Binder design against a GrpB family protein from the Terrabacteria group

Target: MTADYLQQVTLGAIEQQPTIQLVAADPTWPAQFAVEQRKIKQALGATALRIEHVGSTSIADLSAKPIIDILLLVPDAADEAVYVPQLTKAGYILRIREPDWHHHRMFRGTTRPLHIHVFSEGCSEAQQMLQFRDWLRHDTADRQWYRATKAELAAKEWPTMQAYADAKGPVVTAIKAHATTYFDHYNG

Starting binder: MDDDFSDYISEEALDKLFEKFPRLFPSKEMILRFYKIARERGEVTAGNFFDYLKKILASLHLLNWSY

Predicted starting complex, target first:
């Protein structure tokens, strides 16, 4: 089931038997994001409503695969004509198209390891990605739990990168719930 | 120290959970750590942990690359 879905939504070849390498937090990751943020803003202009550093490389003191995860909000992610050609011209490669899950698209980079996740403005999943980041920046216990989880999973062999990512799912979901609970108290 | 045996998950229960969720919990140690954290937060007891896990898994998306 999961493998069939991955093939259905992935554009191009799926790497078999990838090596999962976690590295210590690299202090240059924020600067690397800033370079890509300017490049995306240049390519999209007003269509890029928000460009945020997310995922593990956006959290200090957290080991991660050295992949810059970027959240890009556009007016309507289903309207590919207003962002896909422009990002492609800038050198990004469309790799994931999930029309039935928040109209999600994902691009990878060609000059550095990078994922751009595209959602529509107001998307609840995009809010959860930001809250997950902000919560793990704040909470040492959950940050340490996620670090240990990733280290344990990365020591195993996986048929695809997606299988590794899926195995993180229960812990990611629990941490997202912790983040939602925390930030809902501020919105009360 | 308050040692409430209802807080412990039995080896038999752990085996059953591991058999039920093998693709999402690749080790019994991960299930047990998950339980201990949820228990410490007051979210679960040994008696309702299975239902707790079902709620977590029902909300999963299959692609978690952004995390």

All structures and outcomes here are computed predictions, and none has been checked by experiment.

1. Q: Binder I37, in helix 2, rests on target W145. Would the I37T variant be preferred over the starting design? A: Yes, it is predicted to bind far better, and it becomes the best design so far. The smaller, more polar threonine still meets W145. Binder R23 and R41 gain salt bridges to target D166 and D142, while a few other contacts lapse. The benefit may come from letting the binder settle differently.

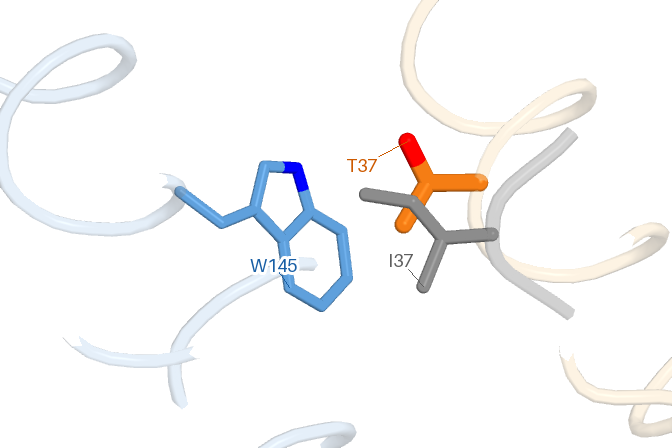
I37T beside target W145, with the old side chain gray, the new one orange and target residues blue. Dashes in these pictures mark polar contacts in a single prediction; the description keeps to bonds found in a majority of the models.

2. Q: Binder M30 (helix 2) lies against target E152 and L153, and S66 (helix 4) against target H117 and M129. Would M30K with S66Y hurt the binder's grip? A: Yes, predicted binding is much weaker. The complex cannot be modelled reliably, so the new contacts are unknown. A charge beside L153 or an oversized ring at 66 could be responsible.

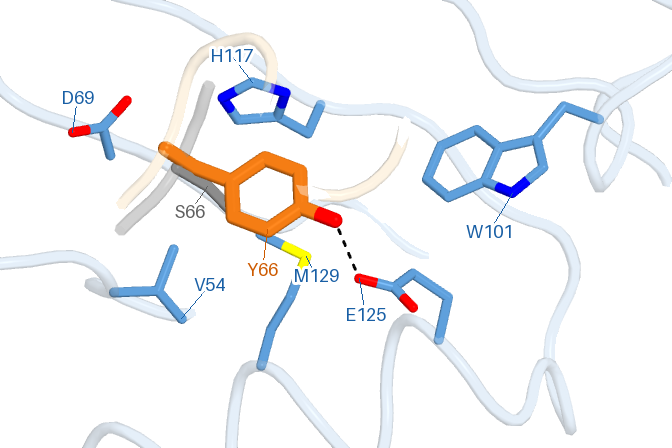
S66Y with target V54, D69, W101, H117, E125 and M129.

3. Q: Binder L60, in a loop, touches target D166, while L63 in helix 4 has no steady partner. If L60F and L63G were made, would binding suffer? A: Yes, it is expected to suffer greatly. F60 meets target D166 and G169, and G63 only grazes W101. These contacts do not explain the drop, though glycine may loosen the helix.

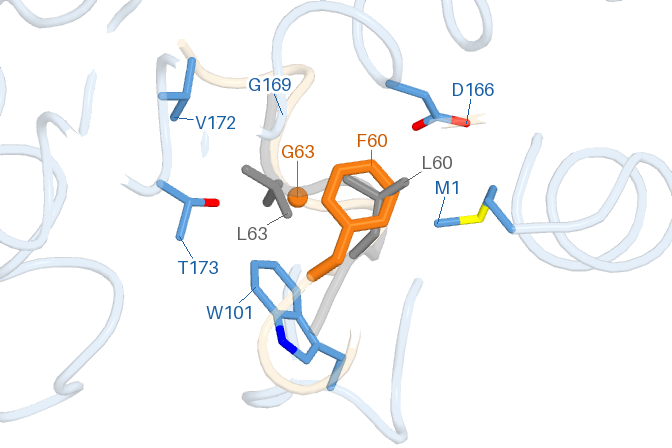
L60F and L63G with target M1, W101, D166, G169, V172 and T173.

4. Q: Binder F25, in a loop, sits on target P170, and R33 in helix 2 forms a salt bridge with target E152. What happens to binding with F25Y and R33L? A: Predicted binding falls sharply, and no dependable pose emerges. Leucine cannot make the salt bridge, and tyrosine adds a polar group to a nonpolar contact. This design cannot separate the two effects.

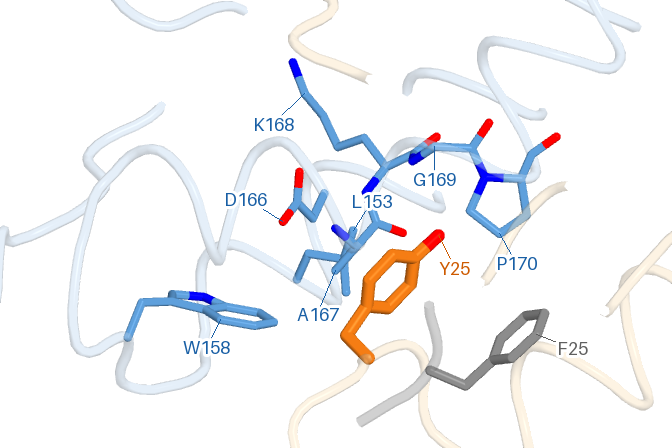
F25Y, laid onto the earlier design's pose, with target L153, W158 and D166 through P170.

5. Q: Would F25Y alone, changing the ring that sits on target P170, be preferred over the best design so far? A: No, the best design so far is predicted to bind far better. The variant's placement is again uncertain. One added hydroxyl is enough for a large loss, perhaps because it lacks room or a hydrogen-bond partner. The previous result therefore says little about R33L.

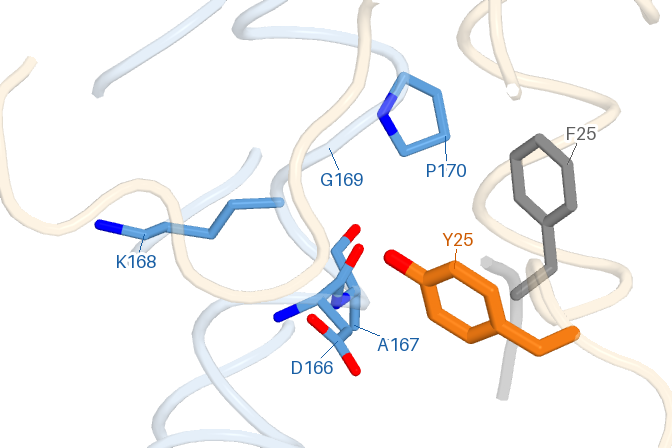
F25Y, laid onto the earlier design's pose, with target D166 through P170.

6. Q: Binder Y67, the last residue, nestles against target M129, F132, V172 and K176. It hydrogen-bonds to E125 and makes backbone hydrogen bonds with Y146 and K168. Would Y67I hurt the grip? A: Yes, modelled binding weakens greatly. I67 moves to target G55 and S56, keeping only the Y146 link from the old set. Isoleucine probably cannot replace a ring that both fills a pocket and reaches a carboxylate.

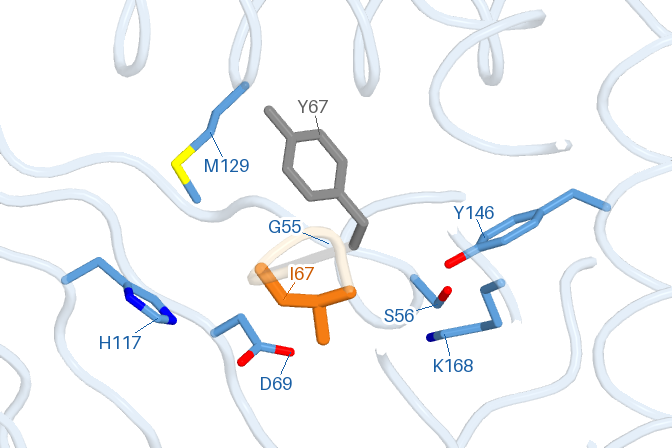
Y67I with target G55, S56, D69, H117, M129, Y146 and K168.

7. Q: In the loop before helix 4, binder L60 touches target D166, and H61 lies against target Y5 and W101 while hydrogen-bonding to E98. If L60R and H61R were made, would binding suffer? A: Yes, the predicted loss is large. R60 touches target G169, and R61 keeps W101 and forms a salt bridge with E98. However, the bridge from binder R23 to target D166 disappears. Two long, charged side chains may fit this loop poorly despite the new ion pair.

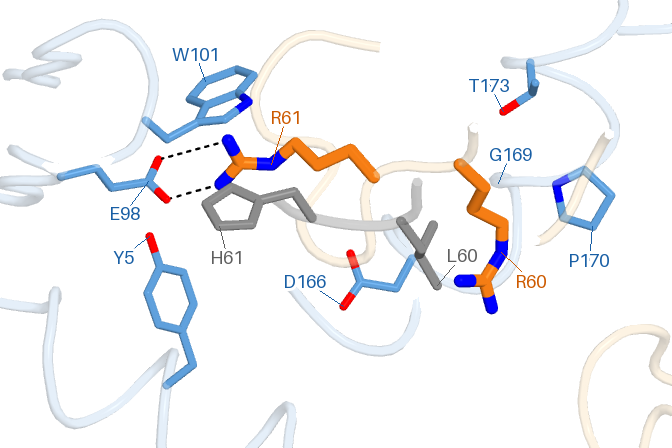
H61R and L60R with target Y5, E98, W101, D166, G169, P170 and T173.

8. Q: Binder L24, in a loop, leans on target P170, and H61 meets target Y5, W101 and E98. What happens to binding with L24I and H61F? A: It is predicted to drop steeply, with no trustworthy pose. Phenylalanine cannot hydrogen-bond to E98, and isoleucine's branching might disturb the fit at P170. Either could matter.

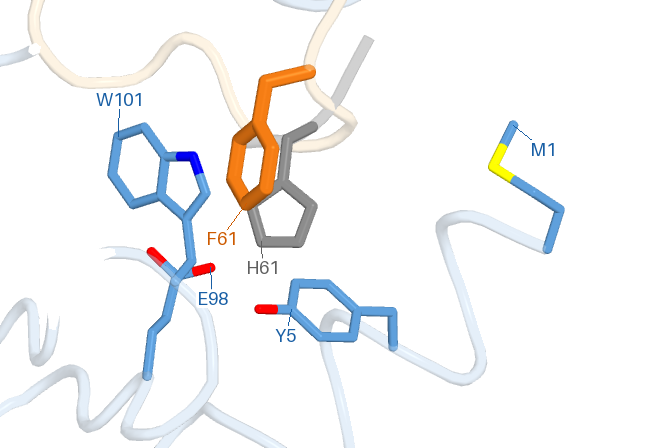
H61F with target M1, Y5, E98 and W101.

9. Q: Binder P26, in a loop, contacts target L153, K156 and W158, and M30 contacts target E152 and L153. Would P26A with M30Y be preferred over the best design so far? A: No, the pair is predicted to bind far worse. A26 touches target P159 instead, Y30 meets L153 and A167, and binder L24 and F25 both leave target P170. Losing proline's rigidity or adding tyrosine's bulk may displace this loop.

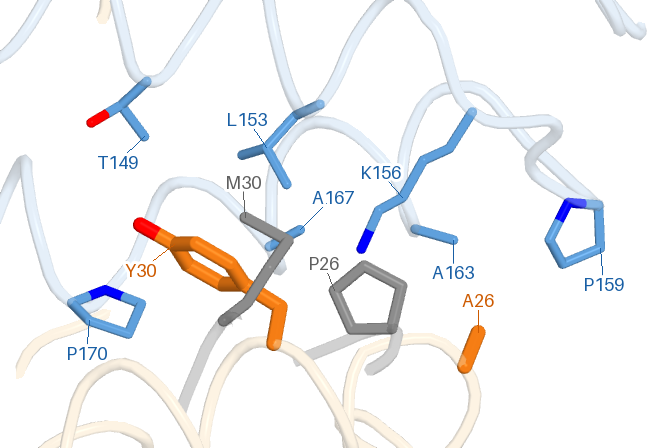
M30Y and P26A with target T149, L153, K156, P159, A163, A167 and P170.

10. Q: Binder R23, in a loop, pairs with target D166, and Y67 occupies its pocket while hydrogen-bonding to target E125. Would R23H with Y67F hurt the grip? A: Yes, computed binding is much weaker. H23 only brushes target D166 and A167, and F67 only brushes S56, Y146 and K168. Like isoleucine, phenylalanine leaves the pocket, which suggests that the hydroxyl helps seat the ring. The lost salt bridge may also contribute.

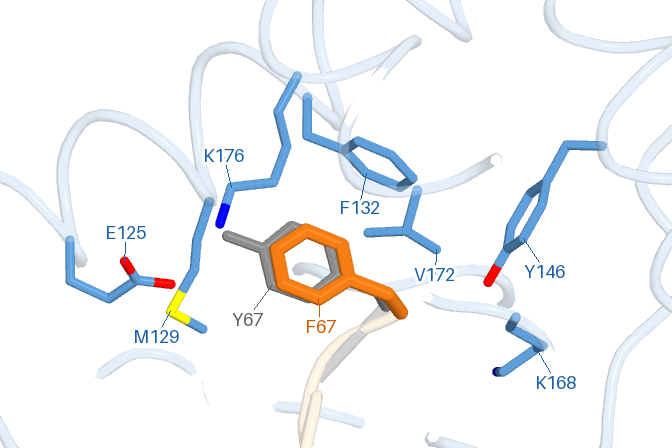
Y67F with target E125, M129, F132, Y146, K168, V172 and K176.

11. Q: Binder Y8, in a loop, has no lasting target contact, and N64 in helix 4 only skims target A165 and V172. If Y8G and N64Y were made, would binding suffer? A: No, it is predicted to improve, and both swaps join the best design so far. G8 also has no lasting contact. Y64 lies against target L6, M161 and Q162, with backbone hydrogen bonds to K65 and Q162. The ring plausibly covers underused surface, though an indirect effect of Y8G is possible.

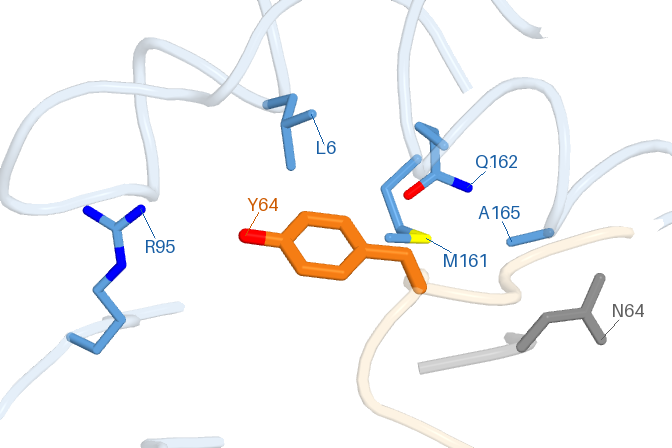
N64Y, with the old binder laid onto the new pose, beside target L6, R95, M161, Q162 and A165.

12. Q: Binder F34 in helix 2 rests against target W145, P170 and V171, while Y52 in helix 3 just reaches target A174. What happens to binding with F34L and Y52E? A: Predicted binding decreases greatly, and the binder cannot be placed with confidence. Leucine may underfill the hydrophobic patch, or glutamate may unsettle the binder's own fold.

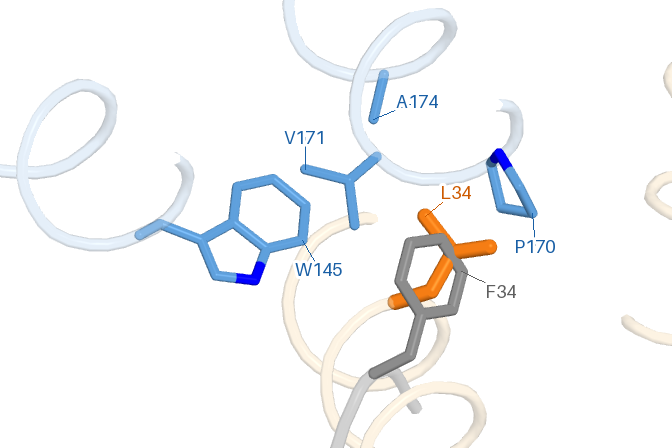
F34L with target W145, P170, V171 and A174.

13. Q: Binder T37 touches target W145, and H61 now meets target M1, Y5, W101 and E98, hydrogen-bonding to the last. Would T37D with H61Y be preferred over the best design so far? A: No, the best design so far is expected to bind far better. The pose shifts: D37 keeps W145 and hydrogen-bonds to target H178, while Y61 retains only Y5 and W101. Binder F34 leaves target W145 and V171, and binder R33 loses its salt bridge. A charge beside W145 or a larger ring at 61 may force the move.

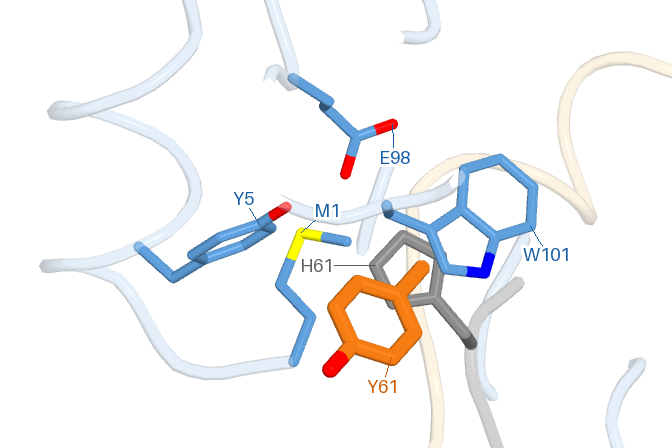
H61Y with target M1, Y5, E98 and W101.

14. Q: Binder L62 in helix 4 touches target K168 and V172 and makes a backbone hydrogen bond with Q162. Would L62P hurt the grip? A: Yes, predicted binding weakens. P62 keeps the Q162 bond but trades K168 and V172 for target Y5, and binder H61 and L63 lose target M1. Proline's constrained backbone probably reshapes this short helix.

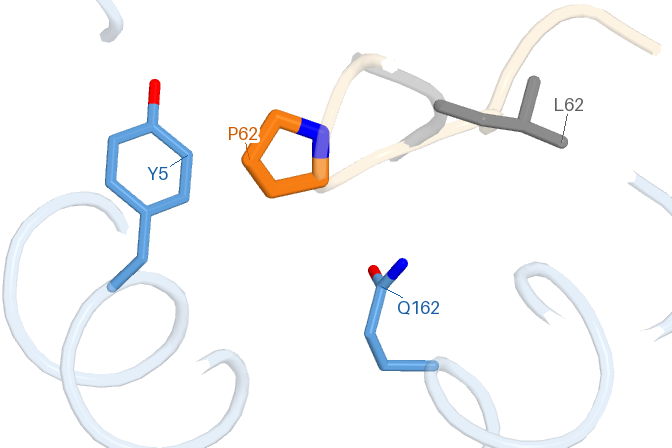
L62P, with the old binder laid onto the new pose, beside target Y5 and Q162.

15. Q: In helix 4, binder L63 touches target M1. Binder W65 contacts target L6, I96, M106, H115 and H117, with a backbone hydrogen bond to H117. If L63M and W65D were made, would binding suffer? A: No, it is predicted to improve, and both swaps are kept. M63 reaches target H104, while binder D65 touches target A165 and forms a salt bridge with target K65. Charge pairing may offset the tryptophan's lost contacts, but neither swap is tested alone.

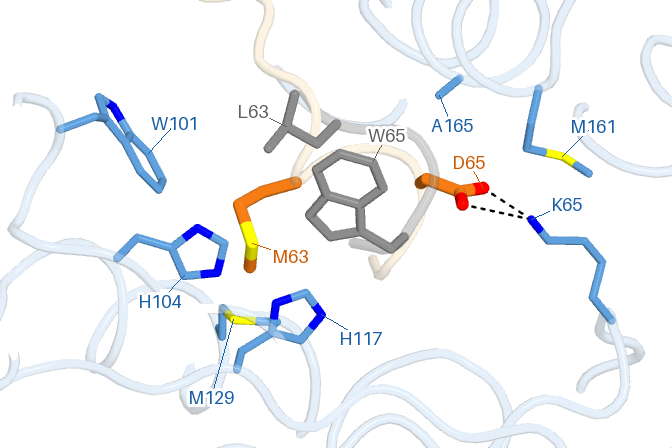
W65D and L63M with target K65, W101, H104, H117, M129, M161 and A165.

The best design overall carries Y8G, I37T, L63M, N64Y and W65D. Its interface is modelled with confidence, and it is predicted to bind far better than the start.

Final binder: MDDDFSDGISEEALDKLFEKFPRLFPSKEMILRFYKTARERGEVTAGNFFDYLKKILASLHLMYDSY

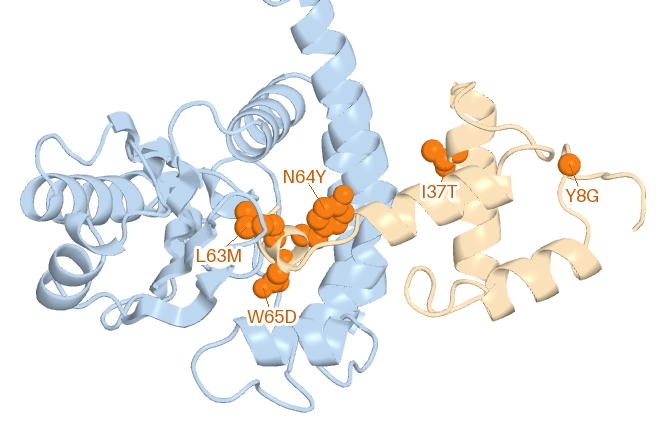
The whole final complex, with the target pale blue, the binder pale orange and side chains that differ from the start as orange spheres.

For this target, the predictions favor nonpolar side chains around its P170, W145 and L153, supplied by binder L24, F25, P26, M30, F34 and I56. Threonine is preferred to isoleucine at binder position 37. Around this patch, binder R23, R33 and R41 pair with target D166, E152 and D142.

At the binder's tail, the predictions favor Y67, with its ring among target M129, F132 and V172 and a hydrogen bond to E125. Binder H61 appears to suit target E98 and W101, although every replacement comes with a second swap. Helix 4 offers room for change: methionine at 63, tyrosine at 64 and an acid at 65 facing target K65 all belong to favored pairs of swaps, though Y64 is not among the final model's main contacts.

The clearest swaps to avoid, each predicted to weaken binding on its own, are F25Y, Y67I and L62P. More broadly, a new salt bridge or hydrogen bond is no guarantee of better predicted binding when established contacts are lost along the way.